# Substitutions in an antibody Fv against a molybdopterin converting factor subunit

The target is the small subunit of molybdopterin converting factor from Pedobacter.

Target sequence: MEIELITFGKIVDFLPAQKIMLEDIPDTDGLKLYLEKSYPQLKTMKYKLALDQQMVQSNAQLKNNARIAIMPPFSGG

Starting Fv sequence: VH: QVQLVQSGAEVKKPGASVKVSCKAFGYTFTDYLIHWVRQAPGQGLEWVGWIYPRSGITNYAQKFQGRVTMTRDTSISTAYMELSRLRSDDTAVYYCARGDLRRLTIDIWGQGTMVTVSS VL: DIQMTQSPSSVSASVGDRVTIACRASESDDEGSNWYQQRPGKAPQLLIYAASNLQSGVPSRFSGSGSGTDFTLTINSLQPEDFATYYCQQIDFILWTFGGGTKLEIK

Here is the predicted structure of the unmutated complex.
């Protein structure tokens, strides 16, 4: 399946907005693991996901053309 | 100079649609968000939504879902906002503004476009 | 959507005064608050980002503070050009909300 990823804050520096083709990754927990493997900088920082304009609070299913925003803590310094 | 230049004032009747343009100069159009923010006469700022020009991804304030459409043409560095089924309380100045993805700010504003809705 | 409550709605002060404007978000997040100045008949301009950082070119008499749900903008030694309306803004990553504004009138 394909997802649309937009990134904010410091994350823009190493993970630009892009479309990603996912293989056998059905949910946001799997997506986090995939992104952290592909972009190790995420492992060393706090970040949040939003799926189709809703903050991800627990594992959520992904659908083709899902829109994912990834962002760091803004004021966590 | 980094600048956003908007289309001219519009007068519309209730029930019509309006499409406002916003042309970007002096920066890479696809690297920043474009926000749309409106201000009714004598009132405060109201966020309408944003578009990310690289991908065309949009987010709209809940109030405008179903009536607003934001688009862009990257070949001419121009963003558009179309608001449909206009009513008198849509009378406002509509600003486009550049959003900085890194700082999460709205740092460069267009001059505004007055949209008047009256019968 | 997040609600932003800004107080006072207006304030009148003299040149040289210290003015403090408050902003409260209905929900806490980690993004902080931005502050904008709008002079009469002009588009808004960014003053403060991420609660306390001055935008380039903004005079040092402006400062911001706060975290969570409560944010303040302070103007030390008020100047005649500071006559304007001030807006706070909470960022909920994808959704953006402005406060109702504080009109600052110079005596």
């Amino acid at each position: 399946m394909e997802i649309e990823l937009i990134t904010f804050g410091k994350i823009v520096d190493f993970l630009p907005a892009q479309k990603i083709m996912l293989e056998d990754i059905p949910d946001t927990d799997g997506l986090k693991l995939y992104l952290e493997k592909s972009y190790p900088q995420l492992k060393t920082m706090k970040y949040k996901l939003a799926l189709d304009q809703q903050m991800v609070q627990s594992n959520a299913q992904l659908k083709n053309n899902a829109r994912i925003a990834i962002m760091p803590p803004f004021s966590g310094g | 100079q980094v600048q956003l230049v908007q289309s001219g004032a519009e007068v519309k009747k209730p029930g019509a649609s309006v499409k406002v343009s916003c042309k970007a100069f002096g920066y890479t159009f696809t690297d920043y968000l474009i926000h749309w923010v409106r201000q009714a006469p004598g009132q405060g700022l109201e966020w309408v939504g944003w578009i990310y020009p690289r991908s065309g991804i949009t987010n709209y304030a809940q109030k405008f879902q179903g009536r607003v459409t934001m688009t862009r043409d990257t070949s001419i560095s121009t963003a558009y906002m179309e608001l449909s089924r206009l009513r008198s309380d849509d009378t406002a100045v509509y600003y486009c503004a550049r959003g900085d993805l890194r700082r999460l700010t709205i740092d460069i504003w267009g001059q505004g476009t007055m949209v008047t809705v009256s019968s | 959507d997040i609600q932003m409550t800004q107080s006072p709605s207006s304030v009148s002060a003299s040149v040289g005064d210290r003015v403090t404007i408050a902003c409260r978000a209905s929900e806490s997040d980690d993004e902080g608050s931005n502050w904008y100045q709008q002079r009469p008949g002009k588009a808004p301009q960014l003053l403060i980002y991420a609660a306390s950082n001055l935008q380039s070119g903004v005079p040092s008499r402006f400062s911001g503070s706060g975290s969570g749900t409560d944010f303040t903008l302070t103007i030390n030694s008020l100047q005649p050009e500071d006559f304007a309306t001030y807006y706070c803004q909470q960022i909920d990553f994808i959704l953006w909300t402005f406060g109702g504004g504080t009109k600052l009138e110079i005596k």

All structures and binding outcomes described here come from computation, not from laboratory measurement.

## 1. H:Y52R

H:Y52, in CDR-H2, rests against target residues I6 and A17 (H: and L: mark the heavy and light chains, target residues have no prefix, and each chain is numbered sequentially). Replacing it with arginine is predicted to diminish binding, so the starting Fv remains the parent sequence. The mutant cannot be placed reliably on the target, but a charged side chain probably suits this nonpolar patch poorly.

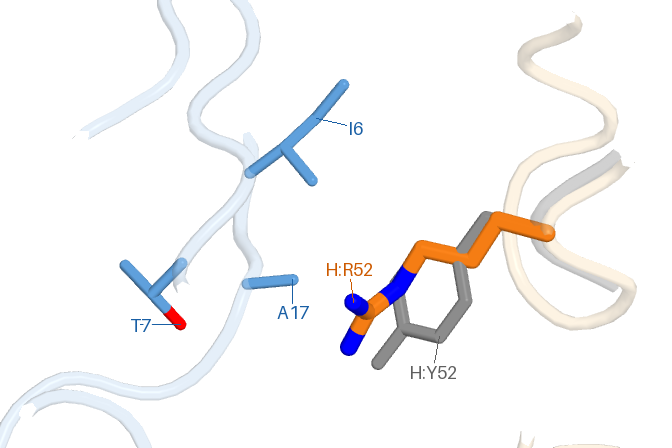
H:Y52R near I6, T7 and A17, with the old side chain in gray, the new one in orange and target residues in blue. These views use one predicted model apiece and draw its polar contacts as dashes; a bond that most other predictions lack is treated as absent in the text.

## 2. L:E31D

Aspartate shortens L:E31, a CDR-L1 residue lying against F74. The substitution is predicted to be neutral and is not kept. L:D31 forms a salt bridge with K48, while H:R102 loses its contact with G9, so gains and losses may cancel.

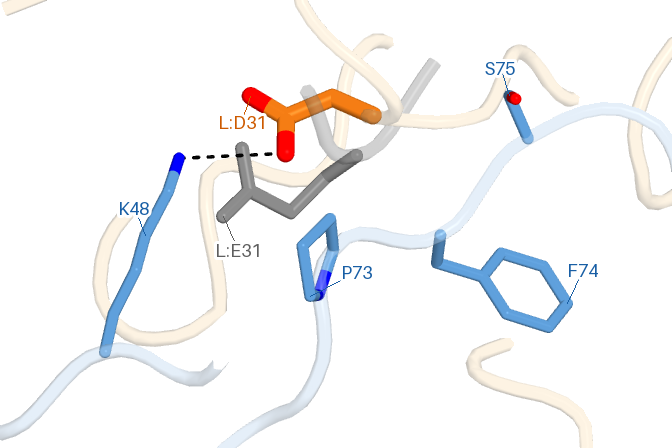
L:E31D with target residues K48, P73, F74 and S75.

## 3. H:Y52I and L:G32W

Isoleucine replaces the tyrosine on I6 and A17, and tryptophan replaces a CDR-L1 glycine that only grazes F74. Predicted binding is essentially unchanged, and the parent sequence stays. H:I52 scarcely reaches I6. L:W32 and L:D30 now meet F74, but H:L104, L:E31 and L:A50 lose it, suggesting that the large indole mostly displaces existing packing.

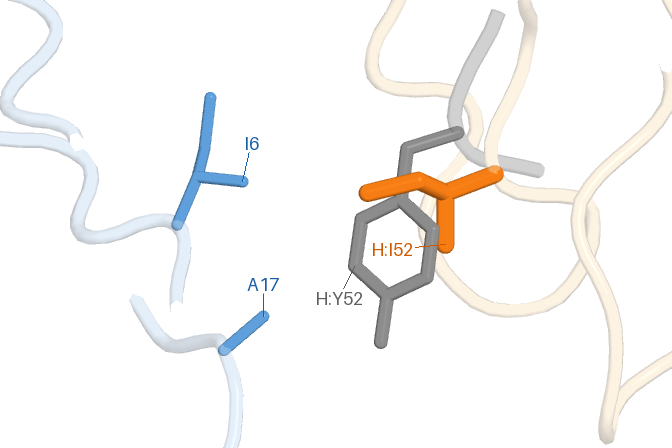
H:Y52I beside target residues I6 and A17.

## 4. H:Y52I and L:I91V

The same heavy-chain substitution now accompanies a trim of L:I91, which contacts F74 from CDR-L3. The pair is predicted to be deleterious and is dropped. No dependable pose emerges. Removing nonpolar surface at both sites could be responsible, though their shares cannot be separated.

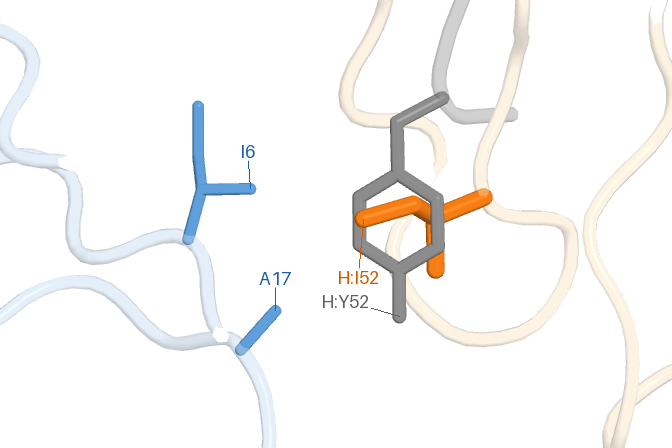
H:Y52I in this mutant, shown with I6 and A17.

## 5. L:G32S

L:G32, at the fringe of F74, becomes serine. This is predicted to boost binding, and the mutant becomes the parent sequence. L:S32 packs against F74 while L:E31 gives up that contact. A small side chain seems to fit without displacing as many neighbours as tryptophan does, and replacing glycine may also steady the loop.

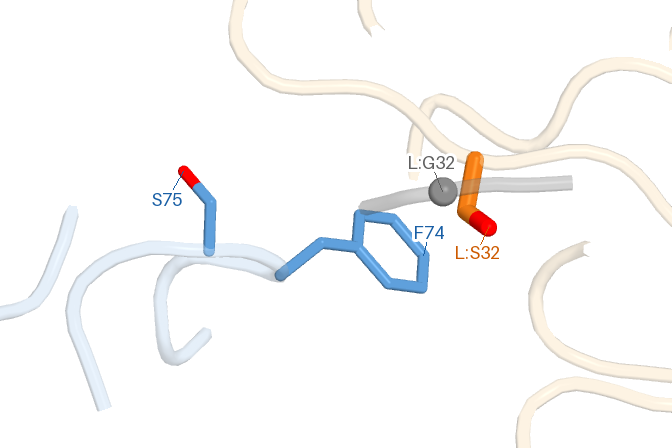
L:G32S next to target residues F74 and S75.

## 6. H:I57T and L:D92G

H:I57 in CDR-H2 brushes E4, L5, I6 and R67, and L:D92 in CDR-L3 just reaches M71. Changing them to threonine and glycine is predicted to be neutral, so neither is retained. H:T57 hydrogen-bonds to E4, L:G92 makes no lasting contact, and L:D30 loses a salt bridge with K48. One polar interaction may simply replace another.

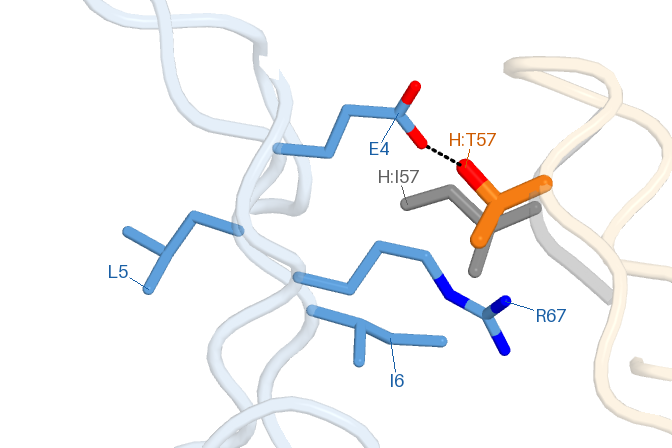
H:I57T among target residues E4, L5, I6 and R67.

## 7. H:L101D and L:D29I

H:L101 in CDR-H3 sits on F8 and shares a backbone hydrogen bond with G9, while L:D29 in CDR-L1 bonds to K48 through its backbone. Introducing aspartate and isoleucine, respectively, is predicted to diminish binding, and the parent sequence stands. The mutant's placement is uncertain. Burying a carboxylate against F8 would plausibly be costly, but the light-chain substitution may contribute too.

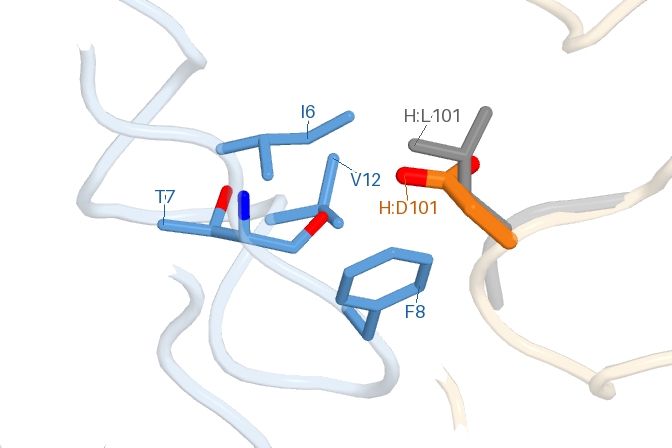
H:L101D overlaid on the parent's pose, with I6, T7, F8 and V12.

## 8. L:F93M

Methionine replaces L:F93, whose ring reaches from CDR-L3 to F8, M71, P72 and F74. The predicted effect is neutral, and phenylalanine stays. L:M93 keeps M71 but otherwise turns to A50 and A69, apparently trading one nonpolar surface for a comparable one.

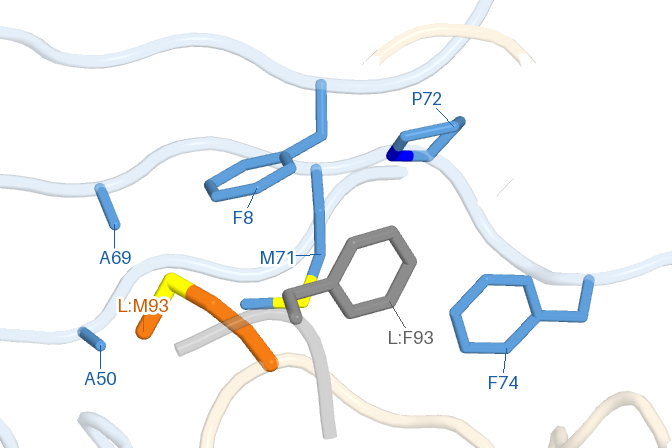
L:F93M with F8, A50, A69, M71, P72 and F74.

## 9. H:S55T and H:L104I

H:S55 in CDR-H2 has no consistent target partner, whereas H:L104 in CDR-H3 lies against F8 and F74. Threonine and isoleucine at these sites are predicted to be beneficial, and both enter the parent sequence. H:T55 gains contact with A17, and H:I104 retains both phenylalanines. Threonine's extra methyl group is an appealing explanation, although isoleucine's different branching could also improve the fit.

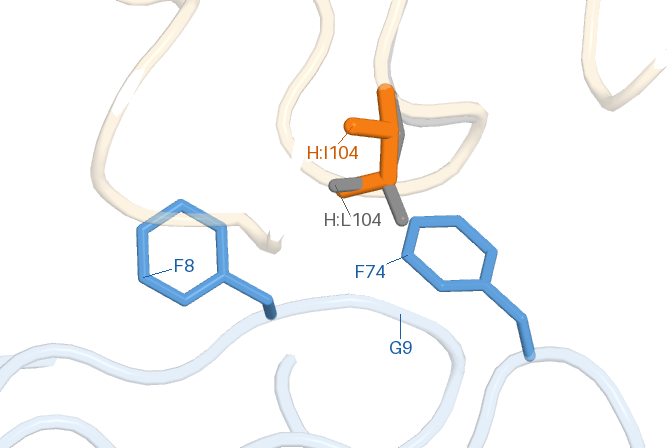
H:L104I beside target residues F8, G9 and F74.

## 10. H:R102T and L:I91A

Threonine replaces H:R102, a CDR-H3 residue that touches V12 and forms a salt bridge with D13 on a target helix. Alanine replaces L:I91 against F74. Together they are predicted to diminish binding sharply and are discarded.

The Fv shifts: H:T102 makes a backbone hydrogen bond with S75, and L:A91 has no stable contact. H:W50 and H:Y52 leave I6, and H:Y52 also leaves A17. New contacts with F8, V12 and I6 apparently fail to make up for the disrupted arrangement.

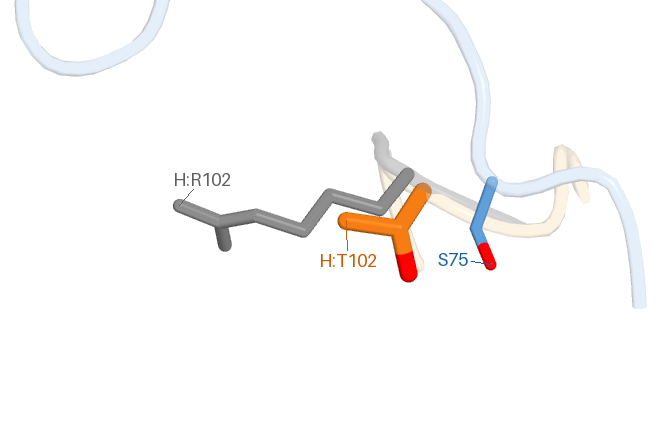
H:R102T near S75, with the parent overlaid on the mutant's pose.

## 11. L:E31R

Arginine reverses the charge of L:E31, which by now only skims F74. This is predicted to be neutral and is not adopted. L:R31 is equally peripheral. Taken with the aspartate mutant, this suggests that charge matters little here.

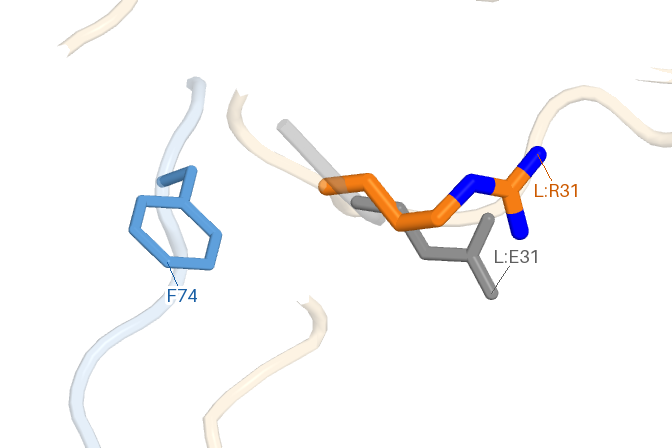
L:E31R alongside target residue F74.

## 12. H:I104W and L:D29N

H:I104, on F8 and F74, grows to tryptophan, and L:D29, now in faint contact with Q57, becomes asparagine. The combination is predicted to be strongly deleterious, leaving the parent sequence unchanged.

H:W104 keeps both phenylalanines and adds M71, while L:N29 grazes K48. However, H:L101 loses I6, and L:D30 loses its hydrogen bond to the F74 backbone. The indole may push its neighbours out of place, though the lost charge at L:29 could also matter.

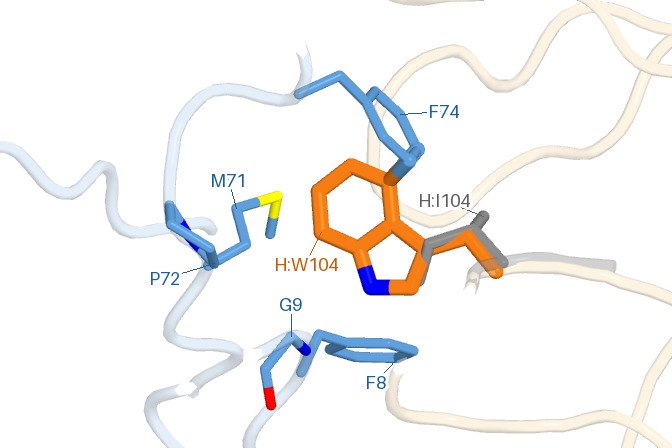
H:I104W with F8, G9, M71, P72 and F74.

## 13. H:Y52H and L:F93L

Histidine replaces H:Y52 on I6 and A17, and leucine replaces L:F93 on F8, M71, P72 and F74. This mutant is predicted to boost binding and becomes the parent sequence.

H:H52 preserves both of the tyrosine's contacts. L:L93 settles onto the target's strands at K48, L49, A50, A69, I70 and M71, and also reaches M55. Branched leucine may fit that surface more closely than a flat ring, but neither substitution is tested alone.

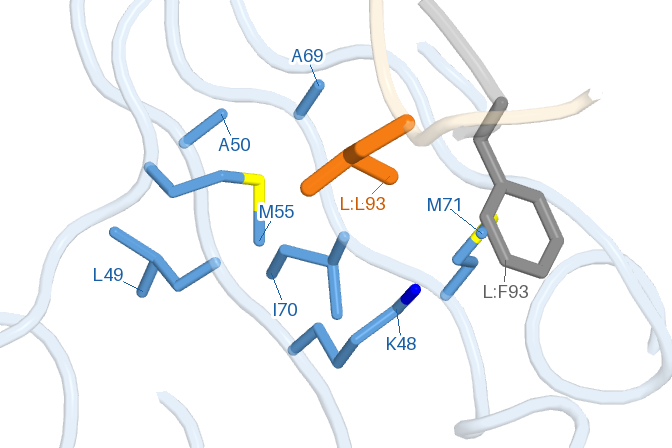
L:F93L against K48, L49, A50, M55, A69, I70 and M71.

## 14. H:I57R and H:R102Y

H:I57, resting on E4, becomes arginine, and H:R102, which contacts K10 and pairs with D13, becomes tyrosine. These substitutions are predicted to diminish binding greatly and are not carried forward. Without a trustworthy pose, contacts cannot explain the loss. Either new side chain might be hard to accommodate.

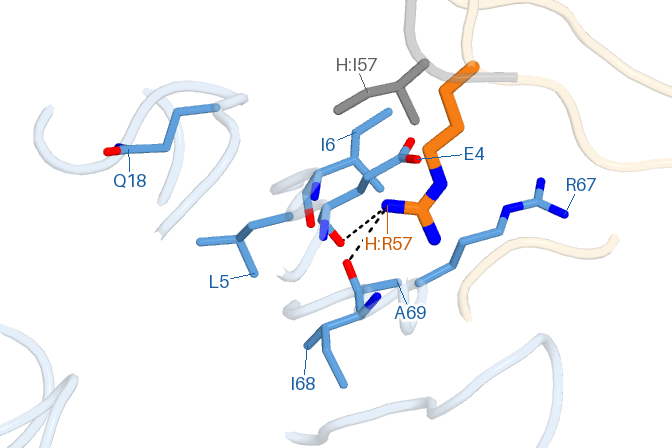
H:I57R near target residues including E4, I6, Q18 and R67.

## 15. H:R102Q and L:L93V

Glutamine removes the charge that H:R102 offers D13, and valine shortens L:L93 on the strand surface around A50 and M71. The pair is predicted to be neutral, so the parent sequence is retained. H:Q102 leans on V12, and L:V93 on F8 and M71. Unless the two substitutions offset each other, neither the salt bridge nor leucine's broad footprint appears essential.

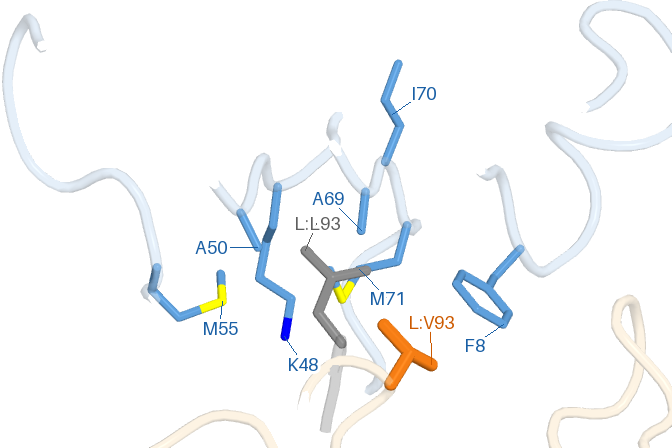
L:L93V with F8, K48, A50, M55, A69, I70 and M71.

## What the predictions favor

The best design overall is mutant 13, which carries H:Y52H, H:S55T, H:L104I, L:G32S and L:F93L. It is predicted to bind far better than the starting Fv, and its interface is modelled with confidence.

Final sequence: VH: QVQLVQSGAEVKKPGASVKVSCKAFGYTFTDYLIHWVRQAPGQGLEWVGWIHPRTGITNYAQKFQGRVTMTRDTSISTAYMELSRLRSDDTAVYYCARGDLRRITIDIWGQGTMVTVSS VL: DIQMTQSPSSVSASVGDRVTIACRASESDDESSNWYQQRPGKAPQLLIYAASNLQSGVPSRFSGSGSGTDFTLTINSLQPEDFATYYCQQIDLILWTFGGGTKLEIK

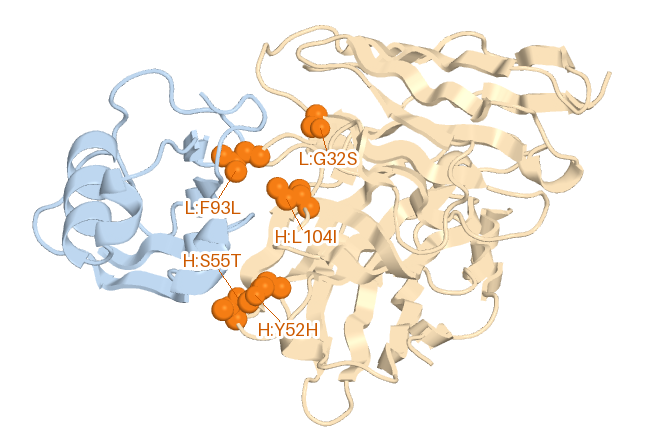
The whole final complex, with the target in pale blue, the Fv in pale orange and side chains that differ from the start as orange spheres.

The predictions favor moderately sized nonpolar side chains around the target's loop phenylalanines. H:L33 and H:L101 cover F8, L:I91 covers F74, and H:I104 spans both. A small residue completes the packing on F74, and L:G32S is the only substitution predicted to be beneficial in isolation. On the strand surface around A50 and M71, L:93 accepts several hydrophobic side chains, with leucine in the best design.

The I6 and A17 patch appears to prefer a ring at H:52, either tyrosine or histidine, flanked by H:W50 and H:T55. Polar contacts surround this core: L:D30 with K48, F74 and S75, H:N59 with Q53, and the H:T58 backbone with R67. Their importance is untested. H:102 can hold arginine or, in the one combination examined, glutamine, and L:31 tolerates either charge.

The predictions argue against arginine at H:52. More tentatively, because the evidence comes from paired substitutions, they also disfavor a negative charge at H:101, great bulk at H:104, a smaller side chain at L:91, arginine at H:57, and threonine or tyrosine at H:102.